# Mutating a minibinder against a hemerythrin-like domain

The target is a hemerythrin-like domain-containing protein from Planctomycetales, and the sequence used here may be just one domain of it. The site is a mostly helical surface that mixes aliphatic and aromatic side chains with charged ones.

Target sequence: MAIANTTSTVTVNAAFLKEIKDVNQDLWHIVAELREVTRNPYLVRSRRYQFVGMLEDLRDHLALHFALEEAYGYFDEPLKVDPRLSSRAKFLRSQHRELYLVACDLIDHAMQLHDGHNVRALARRLVAEYADFDTRLRRHEQAENELIQQEWDEDIGVGD

Starting minibinder, 64 residues: SSSSISLKEALQELKKKGVIKRAIDKALSRGSISLEEIVEMLKEKARKDNSPASRKVLEFLERR

Here is the predicted structure of the unmutated complex.
């Protein structure tokens, strides 16, 4: 008889998550530069090869960032776990793949700038799509920072 | 200690050498979007590269 596990406990290692965020500053530099380029759809059109390259850098840095977090910041094994923190951790972990796939979609869409058709409309669409991604990524990171802080408040080891 | 290169600097070097991209591409070519598999491919490529930057990144990835 197979045992179906429909409930898993997810915990975070606050120290590892913080370390990963602290060392991956290139991701935030790339996000900020993309934010500047997408303030003006003309820049997206006029710098289309550079823009695609920036999105590829974003995808690669994001993949590394989330892969490290999944491997070393989140755990499936039960320990002493607050159910509310476990639900938040599980939700946040699930967002990594979603955000990564959005970054991949942005690249695919931006490559269409090479076709020369409807480039003004495409550029405006890319601006909107990137702004949505940027907002979702920042909310995700903020929620992870809040989880790190709450974990430290409940774990007296914060003074290490 | 090898404090002359930080983890951040090591990751930047592996990015410039294409190690990170090759690991991601390898995992994706196998039809996986698993971030765990990306980490395993990164370990594989870093071991093959065996530069000081790669050893710094492996030190981080393997201490856990």
């Amino acid at each position: 008889m197979a045992i179906a596990n429909t409930t898993s406990t997810v915990t975070v290692n606050a120290a590892f998550l913080k370390e990963i965020k602290d060392v991956n500053q290139d991701l935030w530099h790339i996000v900020a530069e993309l934010r500047e380029v997408t303030r003006n759809p003309y820049l997206v059109r006029s710098r289309r090869y550079q823009f695609v390259g920036m999105l590829e850098d974003l995808r690669d840095h994001l993949a590394l960032h989330f892969a490290l977090e999944e491997a070393y910041g989140y755990f499936d094994e039960p320990l002493k776990v607050d159910p509310r923190l476990s639900s938040r951790a599980k939700f946040l972990r699930s967002q990594h793949r979603e955000l990564y796939l959005v970054a991949c979609d942005l690249i695919d869409h931006a490559m269409q700038l090479h076709d020369g058709h409807n480039v003004r409309a495409l550029a405006r669409r890319l601006v909107a799509e990137y702004a949505d991604f940027d907002t979702r990524l920042r909310r995700h990171e903020q929620a992870e920072n809040e989880l790190i802080q709450q974990e430290w408040d409940e774990d007296i080891g914060v003074g290490d | 200690s090898s404090s002359s290169i930080s983890l951040k600097e090591a990751l930047q070097e592996l990015k410039k050498k294409g190690v990170i991209k090759r690991a991601i591409d390898k995992a994706l070519s196998r039809g996986s979007i698993s971030l765990e598999e990306i980490v395993e491919m990164l370990k594989e490529k870093a071991r093959k590269d065996n530069s000081p930057a790669s050893r710094k990144v492996l030190e981080f990835l393997e201490r856990r």

All structures and binding effects here come from computation rather than measurement. Each round is compared with the baseline, the best design so far. The starting binder has no reliable pose on the target.

## Round 1: glutamine 12 to arginine

Binder Gln12 sits in helix 1, with no contacts we can assign. Predicted binding after the mutation is about the same. The binder still has no settled position, so there is little to interpret, and Gln12 stays.

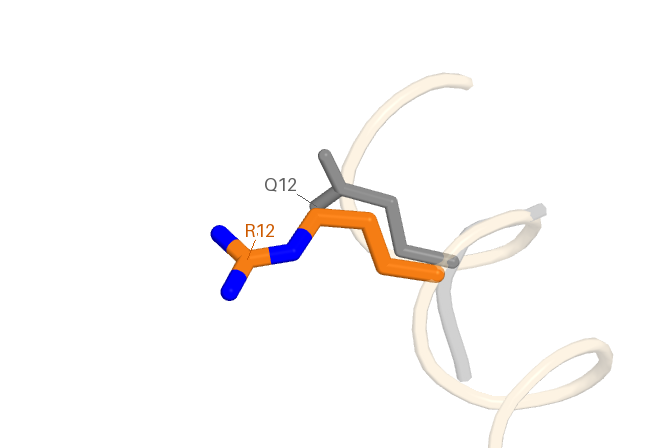
Glutamine 12 to arginine, with the old binder laid onto the new pose, the old side chain gray and the new one orange; target residues, blue in these close-ups, are too distant to appear. Only one of the repeated predictions is pictured each time, with dashes for its possible hydrogen bonds; only those that persist from model to model count as bonds in the text.

## Round 2: leucine 42 to tyrosine

Binder Leu42, in helix 3, likewise has no known partner. This variant brings a predicted loss of affinity. It has no reliable pose either, so contacts cannot explain the drop, though a bulky polar ring may fit poorly among the binder's helices. Leu42 stays.

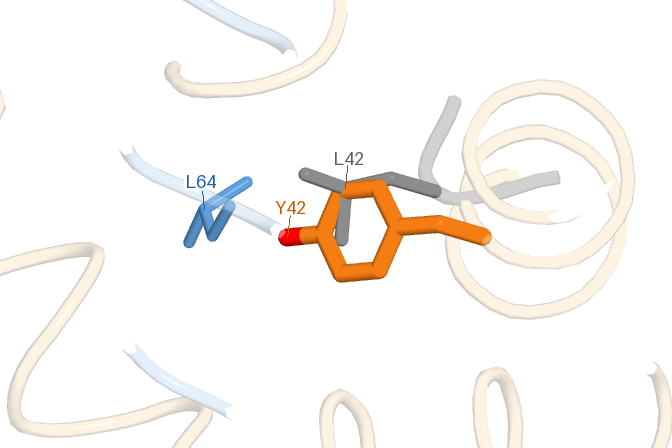
Leucine 42 to tyrosine, with target Leu64.

## Round 3: leucine 35 to phenylalanine

Binder Leu35 lies earlier in helix 3, also without defined contacts. With phenylalanine here, the modelled interface becomes far stronger. A credible pose appears, with Phe35 against target Phe66, Ala67, Glu70, His96 and Arg97. The broad ring probably anchors the binder by covering both hydrophobic residues and the nonpolar stems of charged ones. This becomes the baseline.

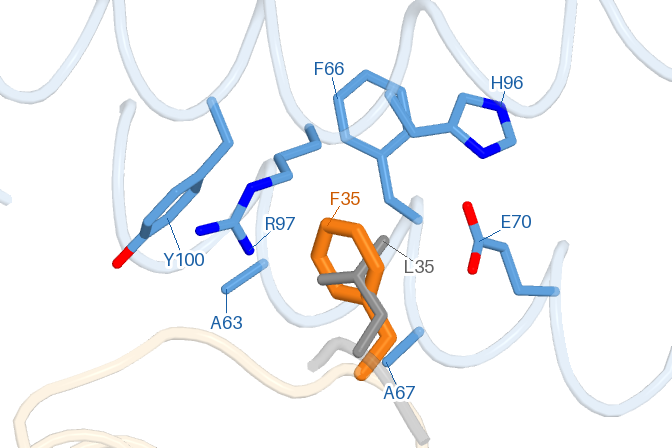
Leucine 35 to phenylalanine among target Ala63, Phe66, Ala67, Glu70, His96, Arg97 and Tyr100.

## Round 4: valine 39 to tyrosine

Binder Val39, a turn further along helix 3, rests on target Ala67. As I read the prediction, tyrosine makes little difference to binding. It reaches target Ala71 and Tyr72 and hydrogen-bonds to the latter, but leaves Ala67, so the new contacts may only replace the old. Val39 stays for this round.

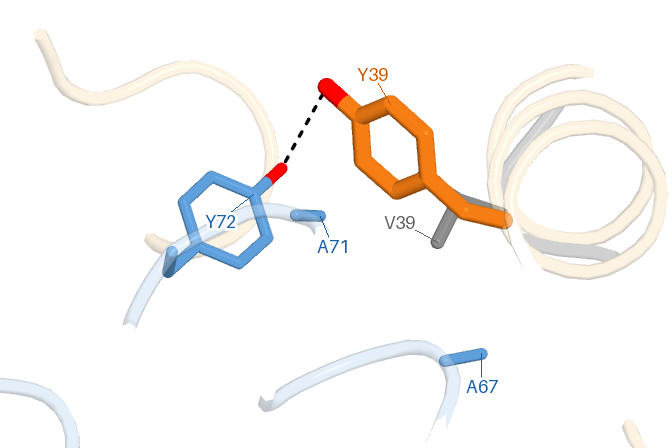
Valine 39 to tyrosine, with target Ala67, Ala71 and Tyr72.

## Round 5: glutamine 12 to glutamate and leucine 42 to lysine

In the docked baseline, binder Gln12 hydrogen-bonds to target Asp26, and binder Leu42 just grazes target Leu64. Together, the mutations yield a binder predicted to be far looser. The pose is no longer reliable. Glutamate could repel Asp26, and lysine could put a charge where the fold needs hydrophobic packing, but we cannot separate the two effects. Neither is kept.

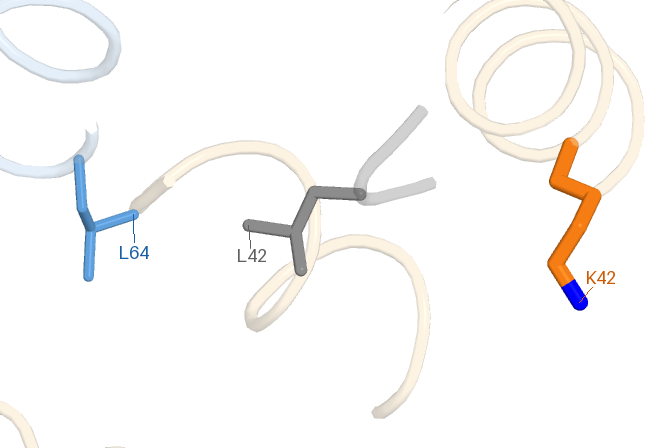
Leucine 42 to lysine near target Leu64, with the variant laid onto the earlier design's pose.

## Round 6: leucine 61 to valine and arginine 63 to tyrosine

Binder Leu61, in helix 4, packs against target Tyr72 and hydrogen-bonds to it through the backbone. Binder Arg63, in the tail beyond, lies on target Phe16 and forms a salt bridge with Glu19. Computed binding after both mutations is essentially unchanged. Val61 preserves the Tyr72 interactions, while Tyr63 finds no lasting partner. The salt bridge may therefore be worth little, unless valine compensates. The baseline stands.

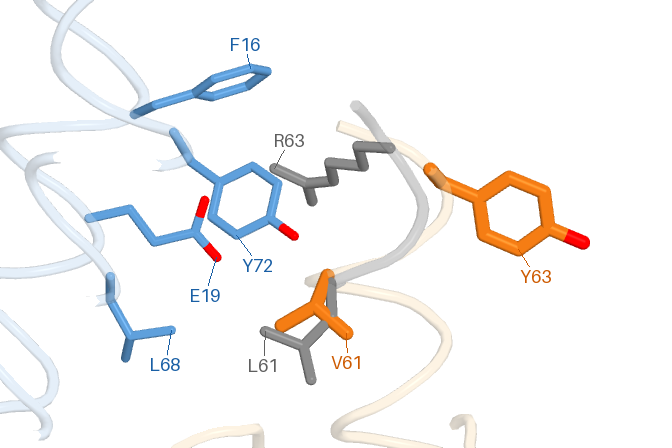
Leucine 61 to valine and arginine 63 to tyrosine, with target Phe16, Glu19, Leu68 and Tyr72.

## Round 7: valine 39 to alanine and leucine 61 to methionine

Binder Val39 touches target Ala67, and binder Leu61 makes its packing contact and backbone hydrogen bond with target Tyr72. The pair gives a predicted gain in affinity. The partners are unchanged, so the contacts do not explain it. Alanine might let helix 3 settle closer, or flexible methionine might fit the ring better, but neither can take the credit alone. Both go into the baseline.

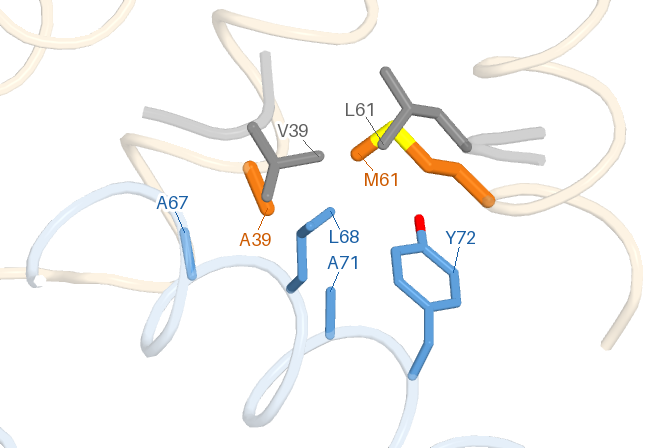
Valine 39 to alanine and leucine 61 to methionine, with target Ala67, Leu68, Ala71 and Tyr72.

## Round 8: glutamate 62 to isoleucine

Binder Glu62, in helix 4, has no persistent contact with the target. With isoleucine, the modelled interface is neither stronger nor weaker. Ile62 finds no partner either, presumably because this position faces away from the site. Glu62 stays.

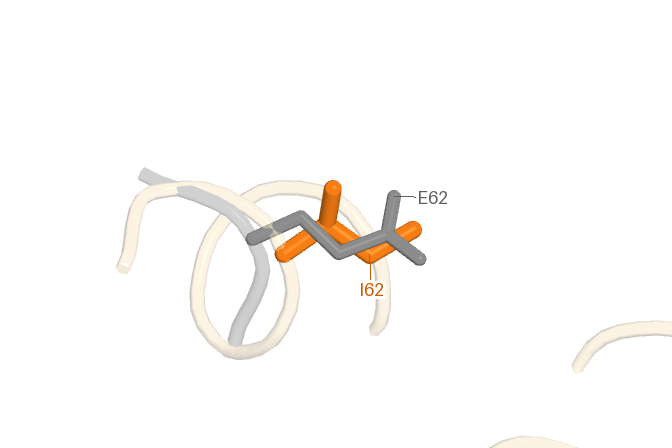
Glutamate 62 to isoleucine, with no target residue near enough to draw.

## Round 9: leucine 11 to methionine

Binder Leu11, in helix 1, packs against target Val23. I read this mutation as a large loss for predicted binding. Met11 touches target Leu64 instead, and at the far end of the binder, Arg64 loses contact with target Phe75. Both side chains are hydrophobic, so shape is the likelier issue: unbranched methionine may seat the helix differently. Leu11 stays.

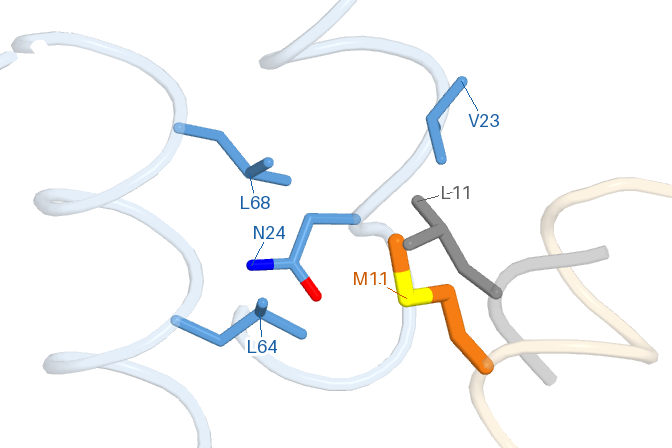
Leucine 11 to methionine, with target Val23, Asn24, Leu64 and Leu68.

## Round 10: glutamate 36 to isoleucine

Binder Glu36, next to Phe35 in helix 3, holds no stable contact with the target. Isoleucine here yields a binder predicted to be far tighter. Ile36 packs against target Glu70 and Ala71, although binder Met61 loses its backbone hydrogen bond to target Tyr72. The mutation probably both extends the hydrophobic patch around Phe35 and removes a negative charge near Glu70. This is the new baseline.

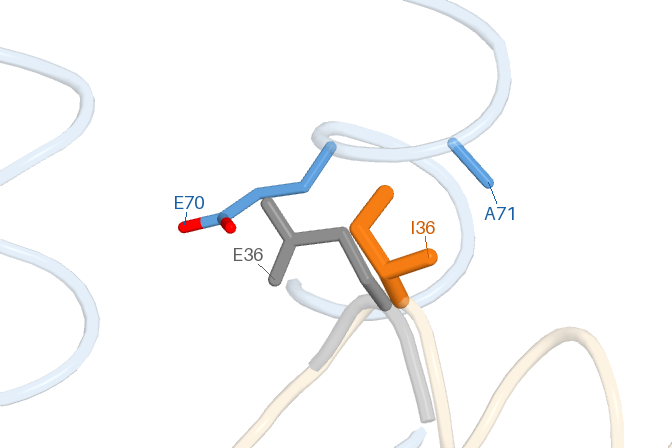
Glutamate 36 to isoleucine, with target Glu70 and Ala71.

## Round 11: glutamine 12 to arginine

This mutation now meets a docked binder, whose Gln12 hydrogen-bonds to target Asp26. Predicted binding afterward is about the same. Arg12 forms a salt bridge with Asp26, but if the pair is exposed to water, it may be worth no more than the hydrogen bond it replaces. Gln12 stays.

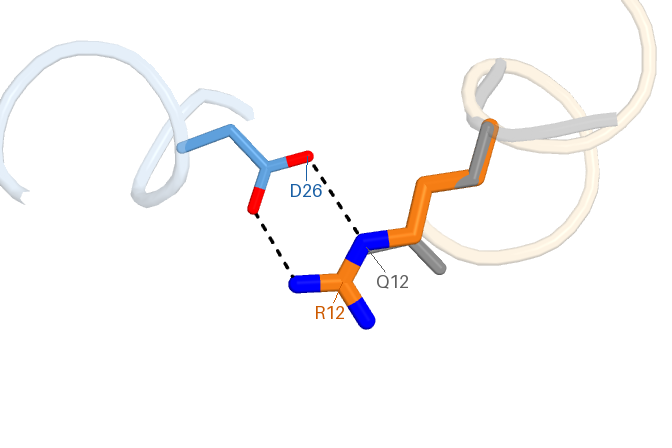
Glutamine 12 to arginine, with target Asp26.

## Round 12: lysine 15 to tyrosine

Binder Lys15, in helix 1, forms a salt bridge with target Asp26, and both hydrogen-bonds to and packs against target His61. The variant shows a gain in computed affinity. Tyr15 hydrogen-bonds to target Asp57 and lies against Asp60 and His61. Binder Leu11 also gains packing with target Leu64, and binder Gln12 with Asp26. A rigid ring with a polar tip seems to suit this polar patch, and may settle the whole helix. Tyr15 joins the baseline.

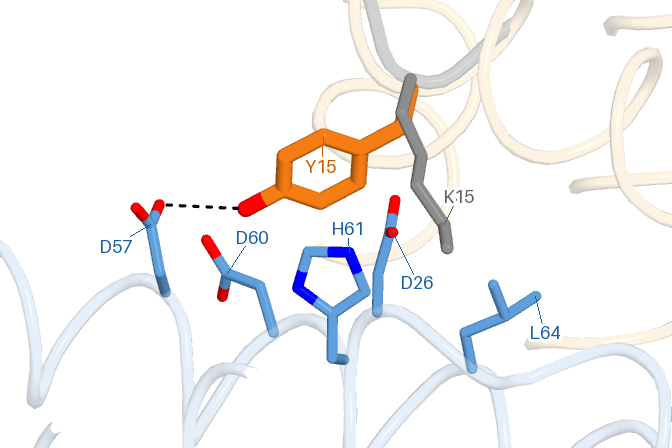
Lysine 15 to tyrosine, with target Asp26, Asp57, Asp60, His61 and Leu64.

## Round 13: leucine 11 to arginine

Binder Leu11 now nestles against target Leu64 and Leu68. With arginine, the modelled interface becomes far weaker. Arg11 touches target Val23 and Leu64 and hydrogen-bonds to Asn24. Binder Met61 picks up target Leu68, but binder Phe60 loses target Phe16 and Tyr72. Burying a charge is probably costly, yet neutral methionine also fared badly, so I suspect that long, flexible side chains fit poorly here and disturb helix 4. Leu11 stays.

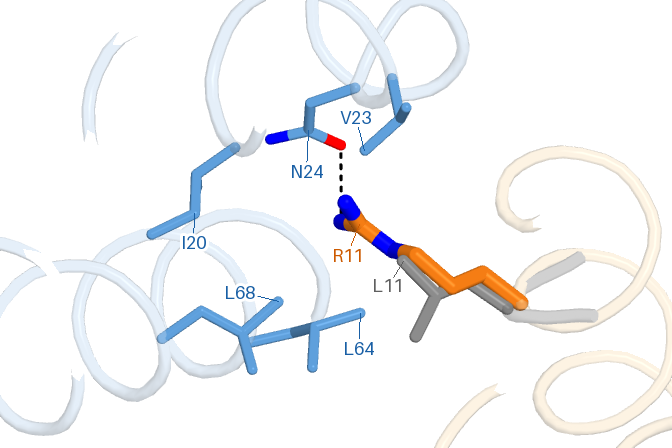
Leucine 11 to arginine, with target Ile20, Val23, Asn24, Leu64 and Leu68.

## Round 14: arginine 63 to serine

Binder Arg63 still lies on target Phe16 and pairs with Glu19. To my eye, the prediction makes serine a non-event for binding. Ser63 has no lasting contact, and binder Phe60 also lets go of target Phe16. Taken with round 6, this suggests that the tail's contacts contribute little. The baseline keeps Arg63.

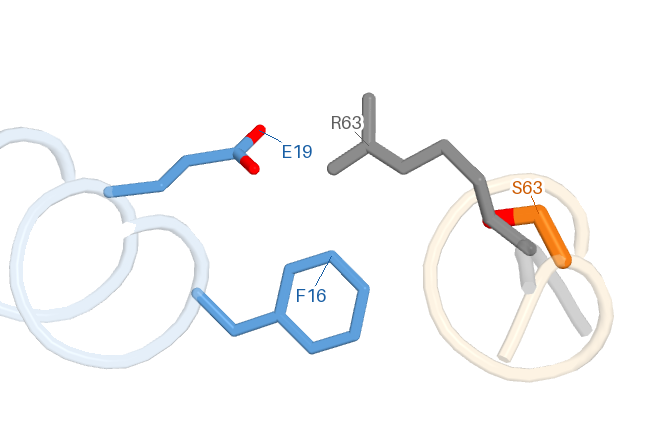
Arginine 63 to serine, with target Phe16 and Glu19.

## Round 15: isoleucine 20 to valine

Binder Ile20, in helix 2, packs against target Leu64. Valine yields a binder predicted to be on a par with the baseline. Val20 keeps that contact, while binder Leu11 shifts from target Leu64 to Val23. The extra carbon of isoleucine seems dispensable, but with nothing gained, Ile20 stays.

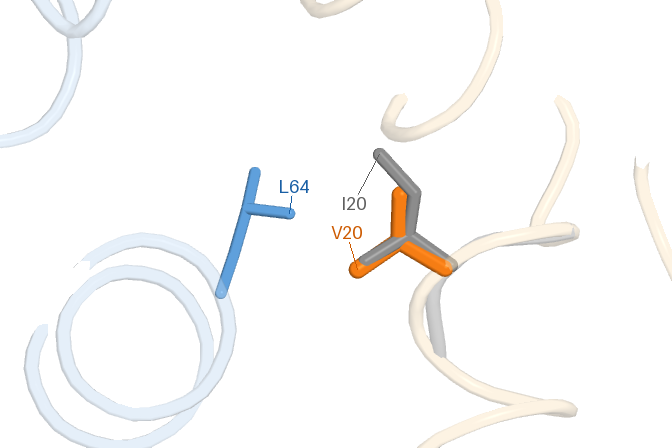
Isoleucine 20 to valine, with target Leu64.

## Round 16: leucine 42 to valine

Binder Leu42 only brushes target Leu64. Predicted binding after the mutation is weaker. Val42 has no steady partner, binder Leu11 loses target Leu64, and binder Tyr15 loses its hydrogen bond to target Asp57, though binder Met61 regains its backbone bond to target Tyr72. Since tyrosine also hurt, I infer that leucine is the size needed to hold the binder's helices in place. It stays.

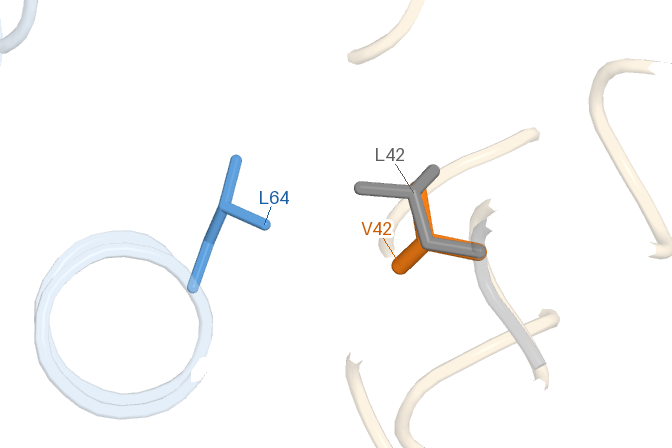
Leucine 42 to valine, with target Leu64.

## The overall best design

The best design is the baseline from round 12, carrying Tyr15, Phe35, Ile36, Ala39 and Met61. It has a confidently modelled interface and is predicted to bind far better than the start.

Its sequence: SSSSISLKEALQELYKKGVIKRAIDKALSRGSISFIEIAEMLKEKARKDNSPASRKVLEFMERR

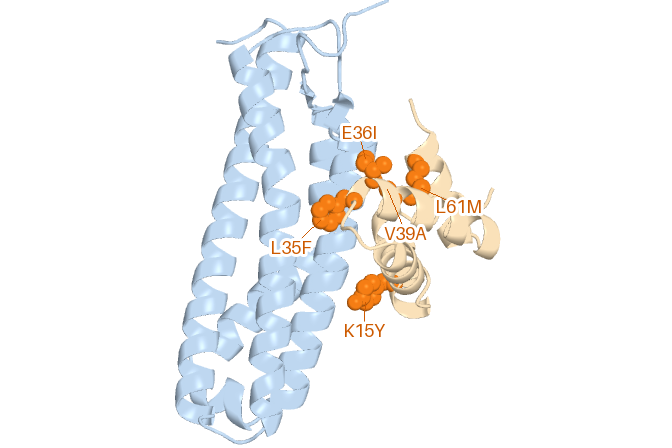
The final complex, with the target pale blue, the binder pale orange and the side chains that differ from the start as orange spheres.

## What this target wants

The predictions favor a hydrophobic face on helix 3. Phenylalanine at binder position 35 covers the patch around target Phe66, Ala67, His96, Arg97 and Tyr100, and isoleucine at 36 extends it over Glu70 and Ala71. Alanine at 39 and methionine at 61, facing target Ala67 and Tyr72, are favored as a pair.

On helix 1, they favor leucine at 11 against target Leu64 and Leu68, and tyrosine at 15 against Asp57, Asp60 and His61. Binder position 20 accepts isoleucine or valine. Binder Phe60 packs against target Phe16, Glu19, Ile20 and Tyr72, though it is untested by mutation.

The predictions argue against long, flexible side chains at binder position 11, glutamate at 36, and replacing Leu42, despite its slight contact with the target. Glutamate at 12 with lysine at 42 is also a combination to avoid. Salt bridges from positions 12 and 63, and a hydrophobic residue at 62, add little in these models, where well-fitted packing matters more.